The target was a bacterial 3-keto-disaccharide hydrolase domain-containing protein: MAGYQSRIEAGSPAGGPAAQATPPAAPVTLFDGKSLDGWRKLGTANWHIVEDYVEASSGTGFLVTPNAYGNFHLTAEFWTDADANSGIFIRCSNPNEVTAASAYEVNIFDKRPDPQYRTGAIVNVASPKARLDAAGKWNTFEITAEGSRLVVRMNGTLMVDVMDTKFASGPIALQYGAGIVRFRNVKITPR

The starting binder was a nanobody: QVQLVESGGSLVQPGGSLRLSCAASGRTSSLQATGWFRQAPGKEREFVAAIILLYGSTNYADSAKGRFTLSRDNTKNTVYLQMNSLKPDDTAVYYCAADDANSYGERPSDYEYWGQGTQVTVSS

Predicted starting complex, target first:
Amino acid sequence: MAGYQSRIEAGSPAGGPAAQATPPAAPVTLFDGKSLDGWRKLGTANWHIVEDYVEASSGTGFLVTPNAYGNFHLTAEFWTDADANSGIFIRCSNPNEVTAASAYEVNIFDKRPDPQYRTGAIVNVASPKARLDAAGKWNTFEITAEGSRLVVRMNGTLMVDVMDTKFASGPIALQYGAGIVRFRNVKITPR
Amino acid sequence: QVQLVESGGSLVQPGGSLRLSCAASGRTSSLQATGWFRQAPGKEREFVAAIILLYGSTNYADSAKGRFTLSRDNTKNTVYLQMNSLKPDDTAVYYCAADDANSYGERPSDYEYWGQGTQVTVSS
């Protein structure tokens, strides 16, 4: 079972029944642009650090956090070329096989032929409320998961606000599928 | 643009075996999943099996479990469906489908790219 929960307490839900209100948790930096220490690599993507971001441009695969998260506010900055296929997966219920069938995939794919799956969608759960292309610039996803409520904002624009009960917790995964993909300033606030 | 070409369909006796192939060409590096569907005359396309290309892990329809095996060779951009213990009810056109989502889709609408099909006939 998950050795992913051995790293720090800040990413774990509070234990015990009916805990009293606690102060809001401080944001935790998951990727600061300097090191992939602690991240687990799945697949063959050529992840490498450039200045303050991690980039992949060939292969396919994922970077997976060591800890699992259930309720949270996640922010991540990403940059892509026009042909990119990427995504941020949350609540990955199978951390050894990250898929859209076992996690929520917040998609990054401007040229996805079916528009219901384009950038900002939660694949197989919700279509994006607006057409926003990511290519050629840095963008910010804000992804909130609170119980069954899932909210995705891109550059401040609401893309998804839905209820879905399929997955409750699991690591965060950053996907490389095609094109050029970069991530920086990945932070999570457990809720 | 992705193009899928199925091959290997033929006429076989009940209890026989066939191996279908699905070769992908074009911008195949973005593909994450490949599936097989089949359509008998007068029926809708039904799910047979799917594979996640990165992991090689598979999902099968109940009618295929124990008899069919799905595998891939990523160096040839090809997926194979080994069909054993074939029955007359397996007679259908078999379609290869592929998608950029990393998921075991079971509905035809879960797949963006489709081949033209290969006929499998299990004689009575």

The site combined target strands bearing Phe62 and Asn85, loops spanning Asn96 to Ala101 and Phe109 to Asp114, and a helix bearing Tyr117. All three of the nanobody's binding loops, CDR1 to CDR3, reached it. Numbering is sequential along each chain and follows no antibody scheme. Nothing here was measured in the laboratory: structures and binding effects alike were computed. Each mutant was made from, and compared with, the best design so far, called the template.

The first mutant combined Asn102Val and Asp110Arg in CDR3. Asn102 had rested on target Thr99 and hydrogen-bonded to the backbones of target Val98 and Ala100; Asp110 had only grazed target Tyr117 and Asn124. Predicted affinity increased, and this became the template. Valine gave up the Val98 bond but kept the other contacts, while the longer arginine hydrogen-bonded to target Asn124. Either change could have supplied the gain.

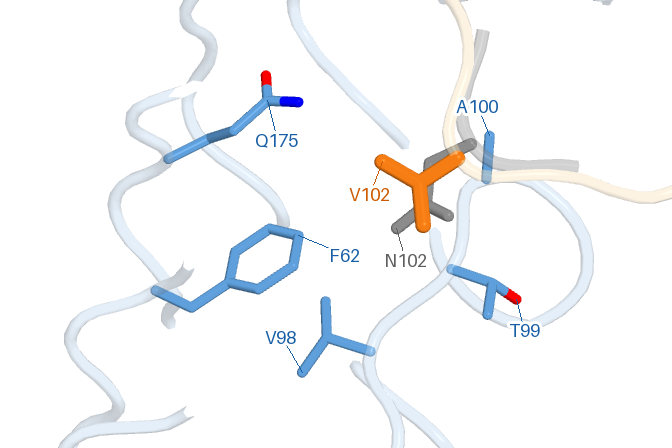
Asn102Val beside target Val98, Thr99 and Ala100, with the old side chain gray, the new one orange and target residues blue. In every panel, a dashed line is a polar contact in that particular model; some don't hold up in repeat predictions, and the text doesn't count them.

Gln32Tyr replaced a CDR1 residue that hydrogen-bonded to target Thr60. The mutant ranked worse. Tyrosine only brushed Thr60, and although binder Val102 gained contacts with target Phe62 and Phe89, these apparently did not repay the lost bond.

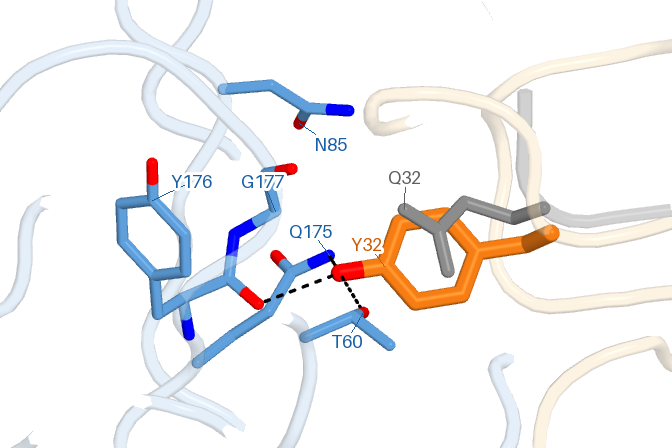
Gln32Tyr near target Thr60, Gln175 and Tyr176.

Ala101Ile enlarged a CDR3 residue that had no lasting contact with the target. It was predicted to strengthen binding and was carried forward. Isoleucine lay against target Arg112, Tyr117 and Val123, probably filling space that alanine had left empty. Binder Arg110 also shifted from target Asn124 to Tyr117 and Arg112.

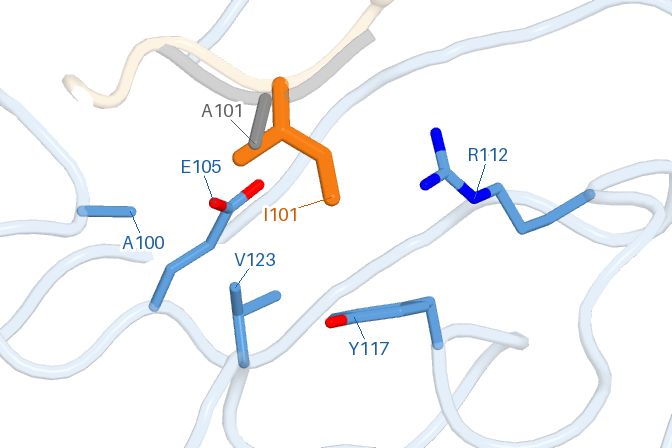
Ala101Ile among target Arg112, Tyr117 and Val123.

Asp100Pro altered a CDR3 residue that leaned on target Phe109 and made a backbone hydrogen bond with target Asn85. Predicted affinity was about the same, so the template stayed. Proline kept both interactions and touched target Arg112, while binder Ile101 lost its contact with that arginine.

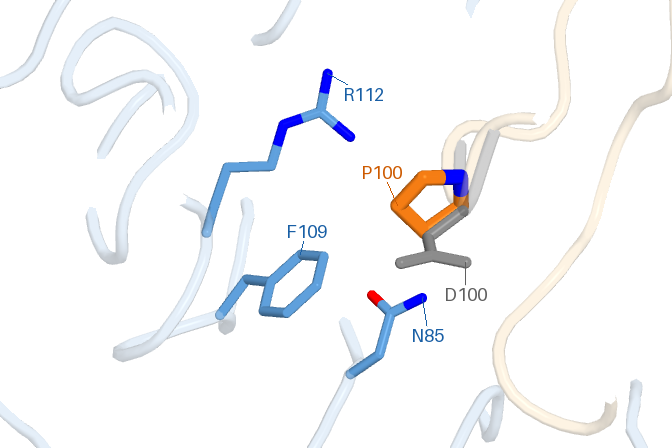
Asp100Pro with target Asn85, Phe109 and Arg112.

Asp100Met put a flexible, nonpolar chain in the same spot beside target Asn85 and Phe109. The ranking hardly moved, and the mutation was not kept. Both contacts survived again, suggesting that neither needed aspartate's charge.

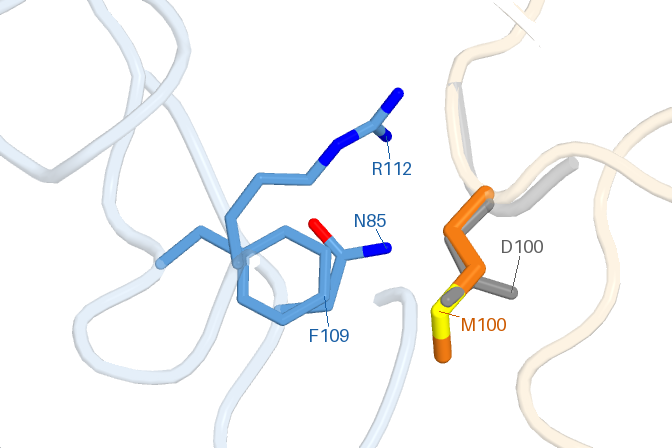
Asp100Met with target Asn85, Phe109 and Arg112.

Asp100His was paired with Ile101Asp, changing both the residue on target Phe109 and the one against target Arg112, Tyr117 and Val123. This mutant was predicted to bind more weakly. Histidine preserved its position's contacts. Asp101 gained a salt bridge to target Arg112 and a hydrogen bond to Asn85, but left Tyr117 and Val123 and approached the negatively charged Glu105. Lost nonpolar packing and repulsion plausibly outweighed the new bonds, though histidine was never tested alone.

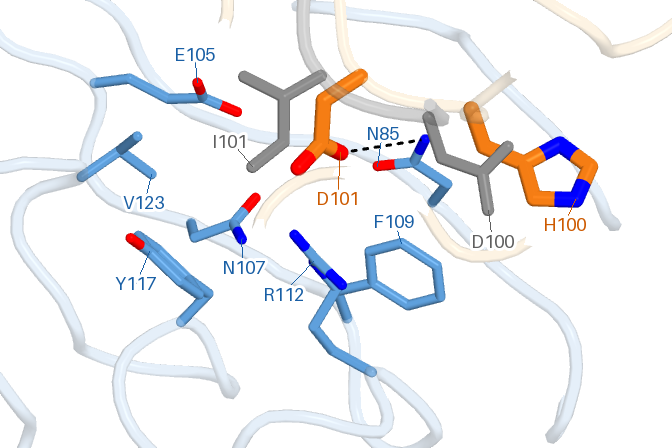
Asp100His and Ile101Asp near target Glu105, Phe109, Arg112 and Tyr117.

Gln32Arg came with the reversion Val102Asn. Gln32 had bonded to target Thr60, and Val102 had met target Thr99 and Ala100. The pair ranked far worse. No reliable bound arrangement emerged, so contacts could not explain the drop or divide it between the mutations.

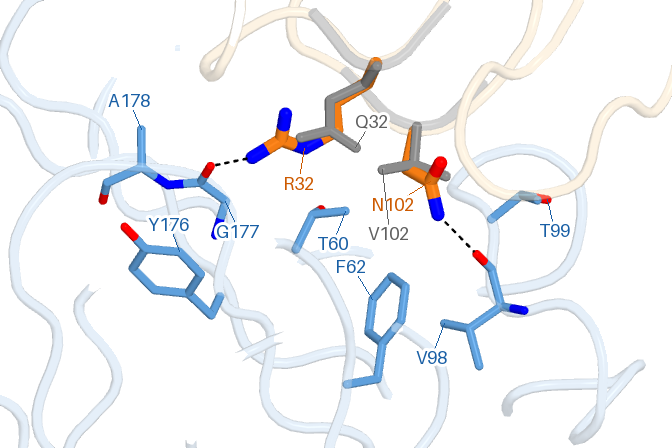
Gln32Arg and Val102Asn with target Thr60, Val98 and Thr99.

Leu54Phe, in CDR2, was combined with Asp100Pro. The leucine had sat against target Phe62, and the aspartate against target Phe109 and Asn85. Predicted affinity was much lower. Proline kept those contacts, but the new phenylalanine lay on target Gly43 and Thr60 instead of Phe62. Since Asp100Pro alone had been neutral, Leu54Phe was the likelier cause.

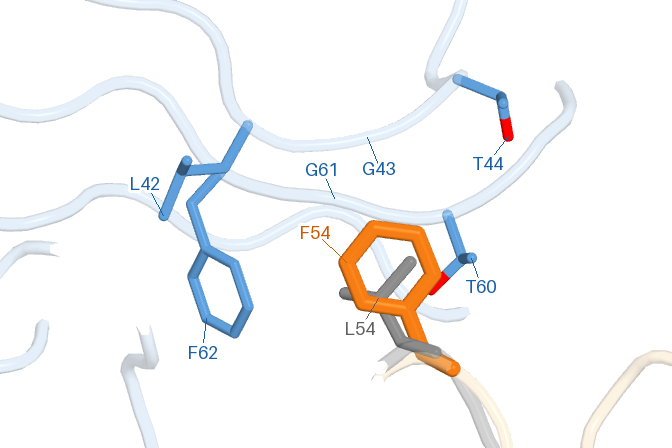
Leu54Phe near target Gly43, Thr60 and Phe62.

Ile101Trp and Tyr104Ser changed the residue against target Arg112, Tyr117 and Val123, along with a CDR3 tyrosine that skimmed target Glu97 and Ala101. Together they were predicted to weaken binding greatly. Tryptophan touched the same partners as isoleucine, and serine made no persistent contact, which explained little. The indole may have been too bulky, or Tyr104 may have supported the loop.

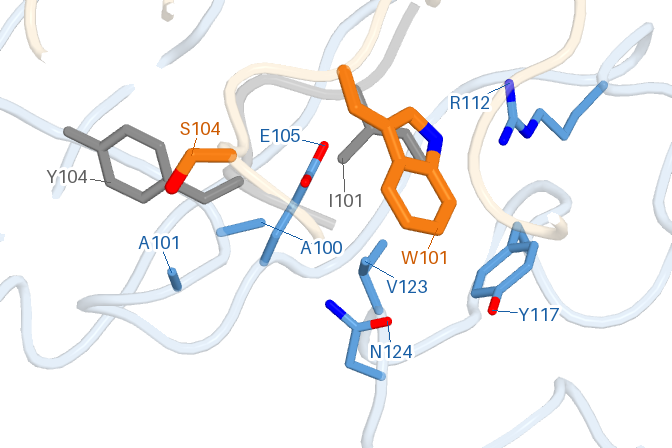
Ile101Trp and Tyr104Ser with target Ala101, Arg112, Tyr117 and Val123.

Leu54Thr and Asp100Met again changed the binder's contacts with target Phe62 and with target Phe109 and Asn85. Predicted affinity decreased sharply. Methionine behaved as before, while threonine left Phe62 to hydrogen-bond with target Thr60. As Asp100Met alone had been harmless, position 54 was again the suspect: both a larger and a smaller replacement had abandoned Phe62.

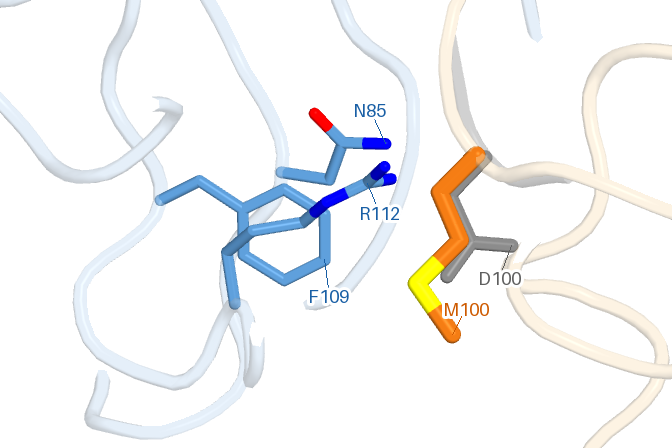
Asp100Met beside target Asn85, Phe109 and Arg112.

Ile52Leu in CDR2 accompanied Ser103Asp in CDR3, at positions that touched target Thr99 and Ala100, respectively. This mutant was predicted to bind more tightly and became the template. Leucine made only glancing contact with target Glu97 and Thr99, whereas aspartate lay against target Ala100 and Ala101 and hydrogen-bonded to Asn124. That bond was a plausible source of the gain, but neither mutation was isolated.

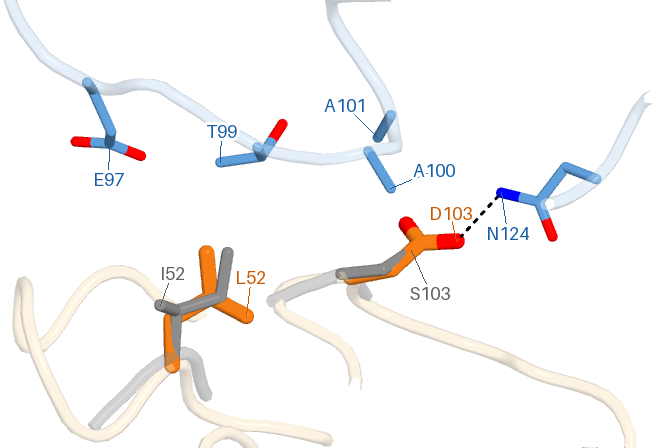
Ile52Leu and Ser103Asp with target Thr99, Ala100, Ala101 and Asn124.

Tyr55Phe removed the hydroxyl from a CDR2 residue that covered target Glu97, Val98 and Thr99 and hydrogen-bonded to the Val98 backbone. Predicted affinity was essentially unchanged, and the template stood. The ring lost that bond and Thr99 but reached target Leu42 and Phe62, apparently an even exchange.

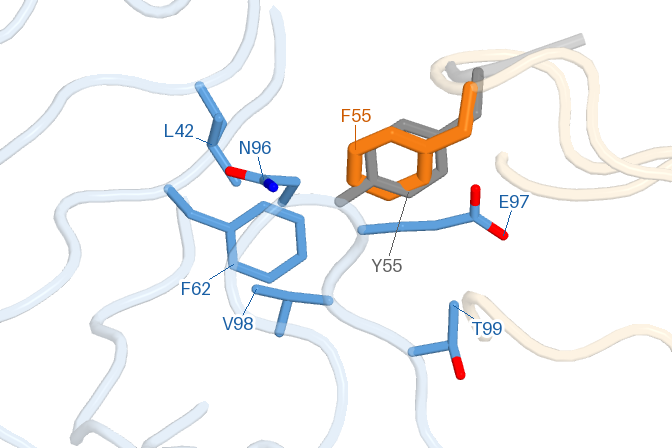
Tyr55Phe among target Leu42, Phe62, Glu97 and Val98.

Ala33Val, at a CDR1 position with no regular target partner, was tried with Tyr55Phe at the target's Glu97 to Thr99 stretch. The mutant ranked level with the template. Valine found no partner either, and phenylalanine contacted target Phe62, Glu97 and Val98.

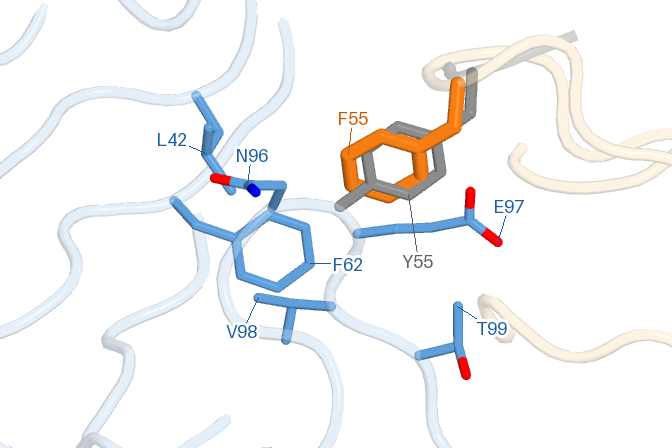
Tyr55Phe, from the mutant with Ala33Val, near target Phe62, Glu97 and Val98.

Arg107Asn, at a CDR3 position clear of the target, was also paired with Tyr55Phe. Predicted binding held steady. Asparagine stayed out of the interface and the ring sat as it had in the single mutant, so the charge at 107 seemed dispensable.

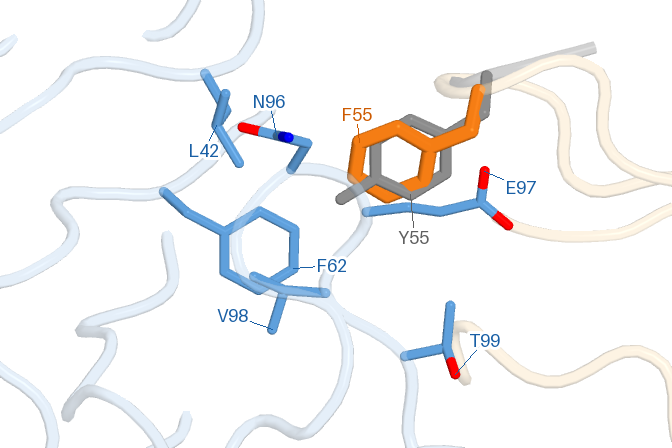
Tyr55Phe, from the mutant with Arg107Asn, near target Leu42, Phe62 and Val98.

Ser29Gly joined Tyr55Phe next, trimming a CDR1 serine that lightly touched target Gly177. The ranking was again similar, and Tyr55 remained in the template. Glycine kept the faint contact and phenylalanine repeated its packing, suggesting that the serine side chain contributed little.

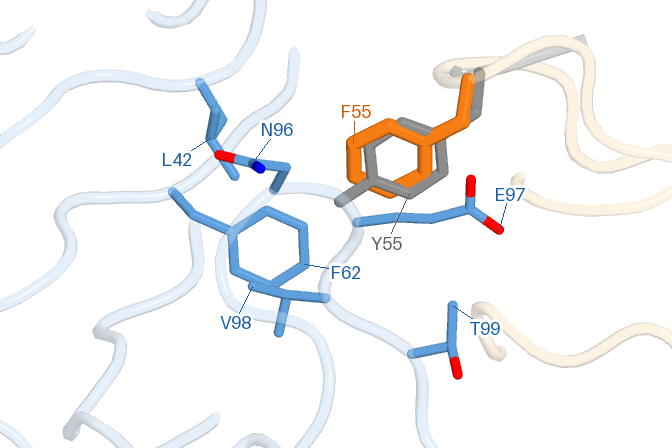
Tyr55Phe, from the mutant with Ser29Gly, near target Leu42, Phe62 and Val98.

Tyr55Lys exchanged the ring over target Glu97, Val98 and Thr99 for a positively charged chain. It ranked far worse, and the complex could not be modelled with confidence. Although the nearby glutamate offered an opposite charge, lysine was probably a poor substitute for a flat ring beside nonpolar residues.

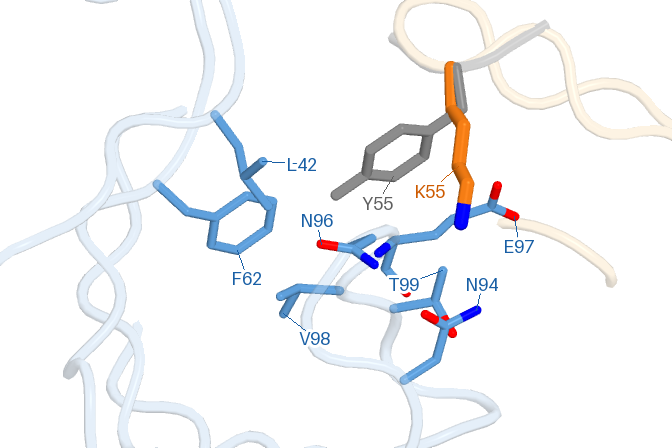
Tyr55Lys laid onto the earlier design's pose, near target Phe62, Glu97 and Val98.

Tyr55Ser put a small polar residue over the same target stretch. Predicted affinity was lower. Serine touched and hydrogen-bonded to target Glu97 but no longer reached Val98 or Thr99. Taken with the phenylalanine and lysine results, this suggested that the ring mattered more than a hydroxyl.

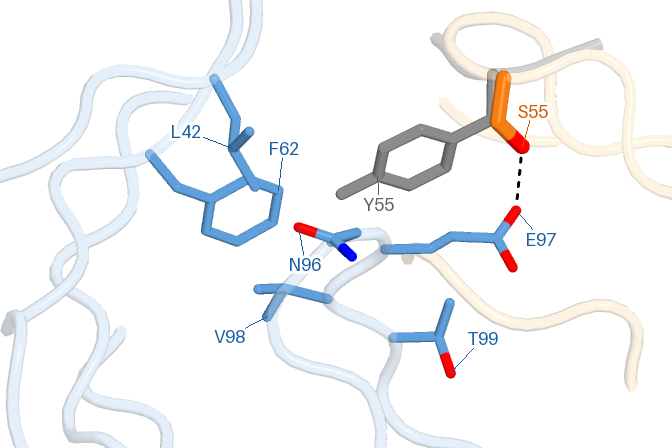
Tyr55Ser near target Glu97, Val98 and Thr99.

Asp99Ile and Arg110Val removed two CDR3 charges. Asp99 had formed a salt bridge with target Arg112; Arg110 had rested on target Tyr117 and made a backbone hydrogen bond with Arg112, despite their like charges. The mutant was predicted to bind far more weakly. Both replacements made only marginal contact, and binder Ile101 lost touch with Arg112. Binder Asp100 took over the salt bridge, evidently without making up for the combined losses.

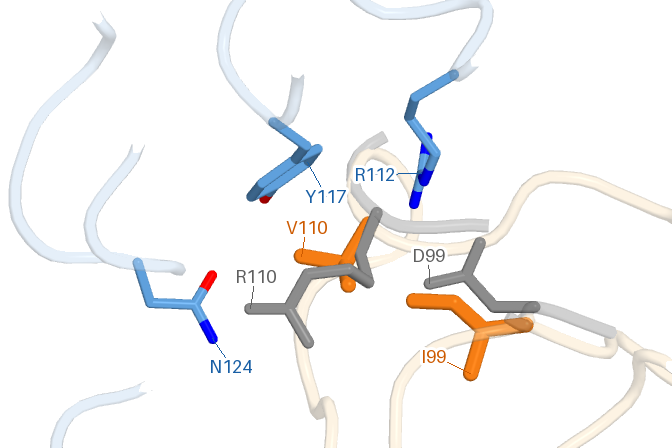
Asp99Ile and Arg110Val with target Arg112, Tyr117 and Asn124.

The best design overall carried Ile52Leu, Ala101Ile, Asn102Val, Ser103Asp and Asp110Arg. It ranked far better than the starting nanobody, and its interface was predicted with confidence.

Its sequence was: QVQLVESGGSLVQPGGSLRLSCAASGRTSSLQATGWFRQAPGKEREFVAAILLLYGSTNYADSAKGRFTLSRDNTKNTVYLQMNSLKPDDTAVYYCAADDIVDYGERPSRYEYWGQGTQVTVSS

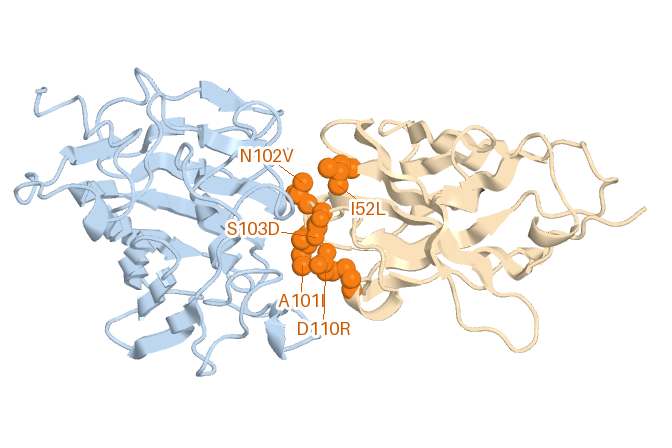
The whole final complex, with the target pale blue, the binder pale orange and side chains that differ from the start as orange spheres.

The predictions favored a CDR3 with a branched, nonpolar residue at 101 against target Arg112, Tyr117 and Val123; isoleucine there was the only gain traced to a single mutation. Around it, with individual contributions unresolved, they favored Asp99 pairing with target Arg112, Val102 on Thr99, Asp103 bonding to Asn124 and Arg110 on Tyr117. Outside CDR3, they favored Gln32 bonding to target Thr60, leucine at 54 against Phe62, and tyrosine or phenylalanine at 55 over Glu97 and Val98. Binder positions 29, 33 and 107 tolerated the changes tried, and 100 accepted proline or methionine.

The predictions argued against tyrosine at 32, serine or lysine at 55, and stripping out Asp99 and Arg110 together. On the evidence of double mutants, they also disfavored arginine at 32, phenylalanine or threonine at 54, and aspartate or tryptophan at 101. At binder positions 54, 55 and 101, well-fitted packing ranked above a new polar bond gained at its expense.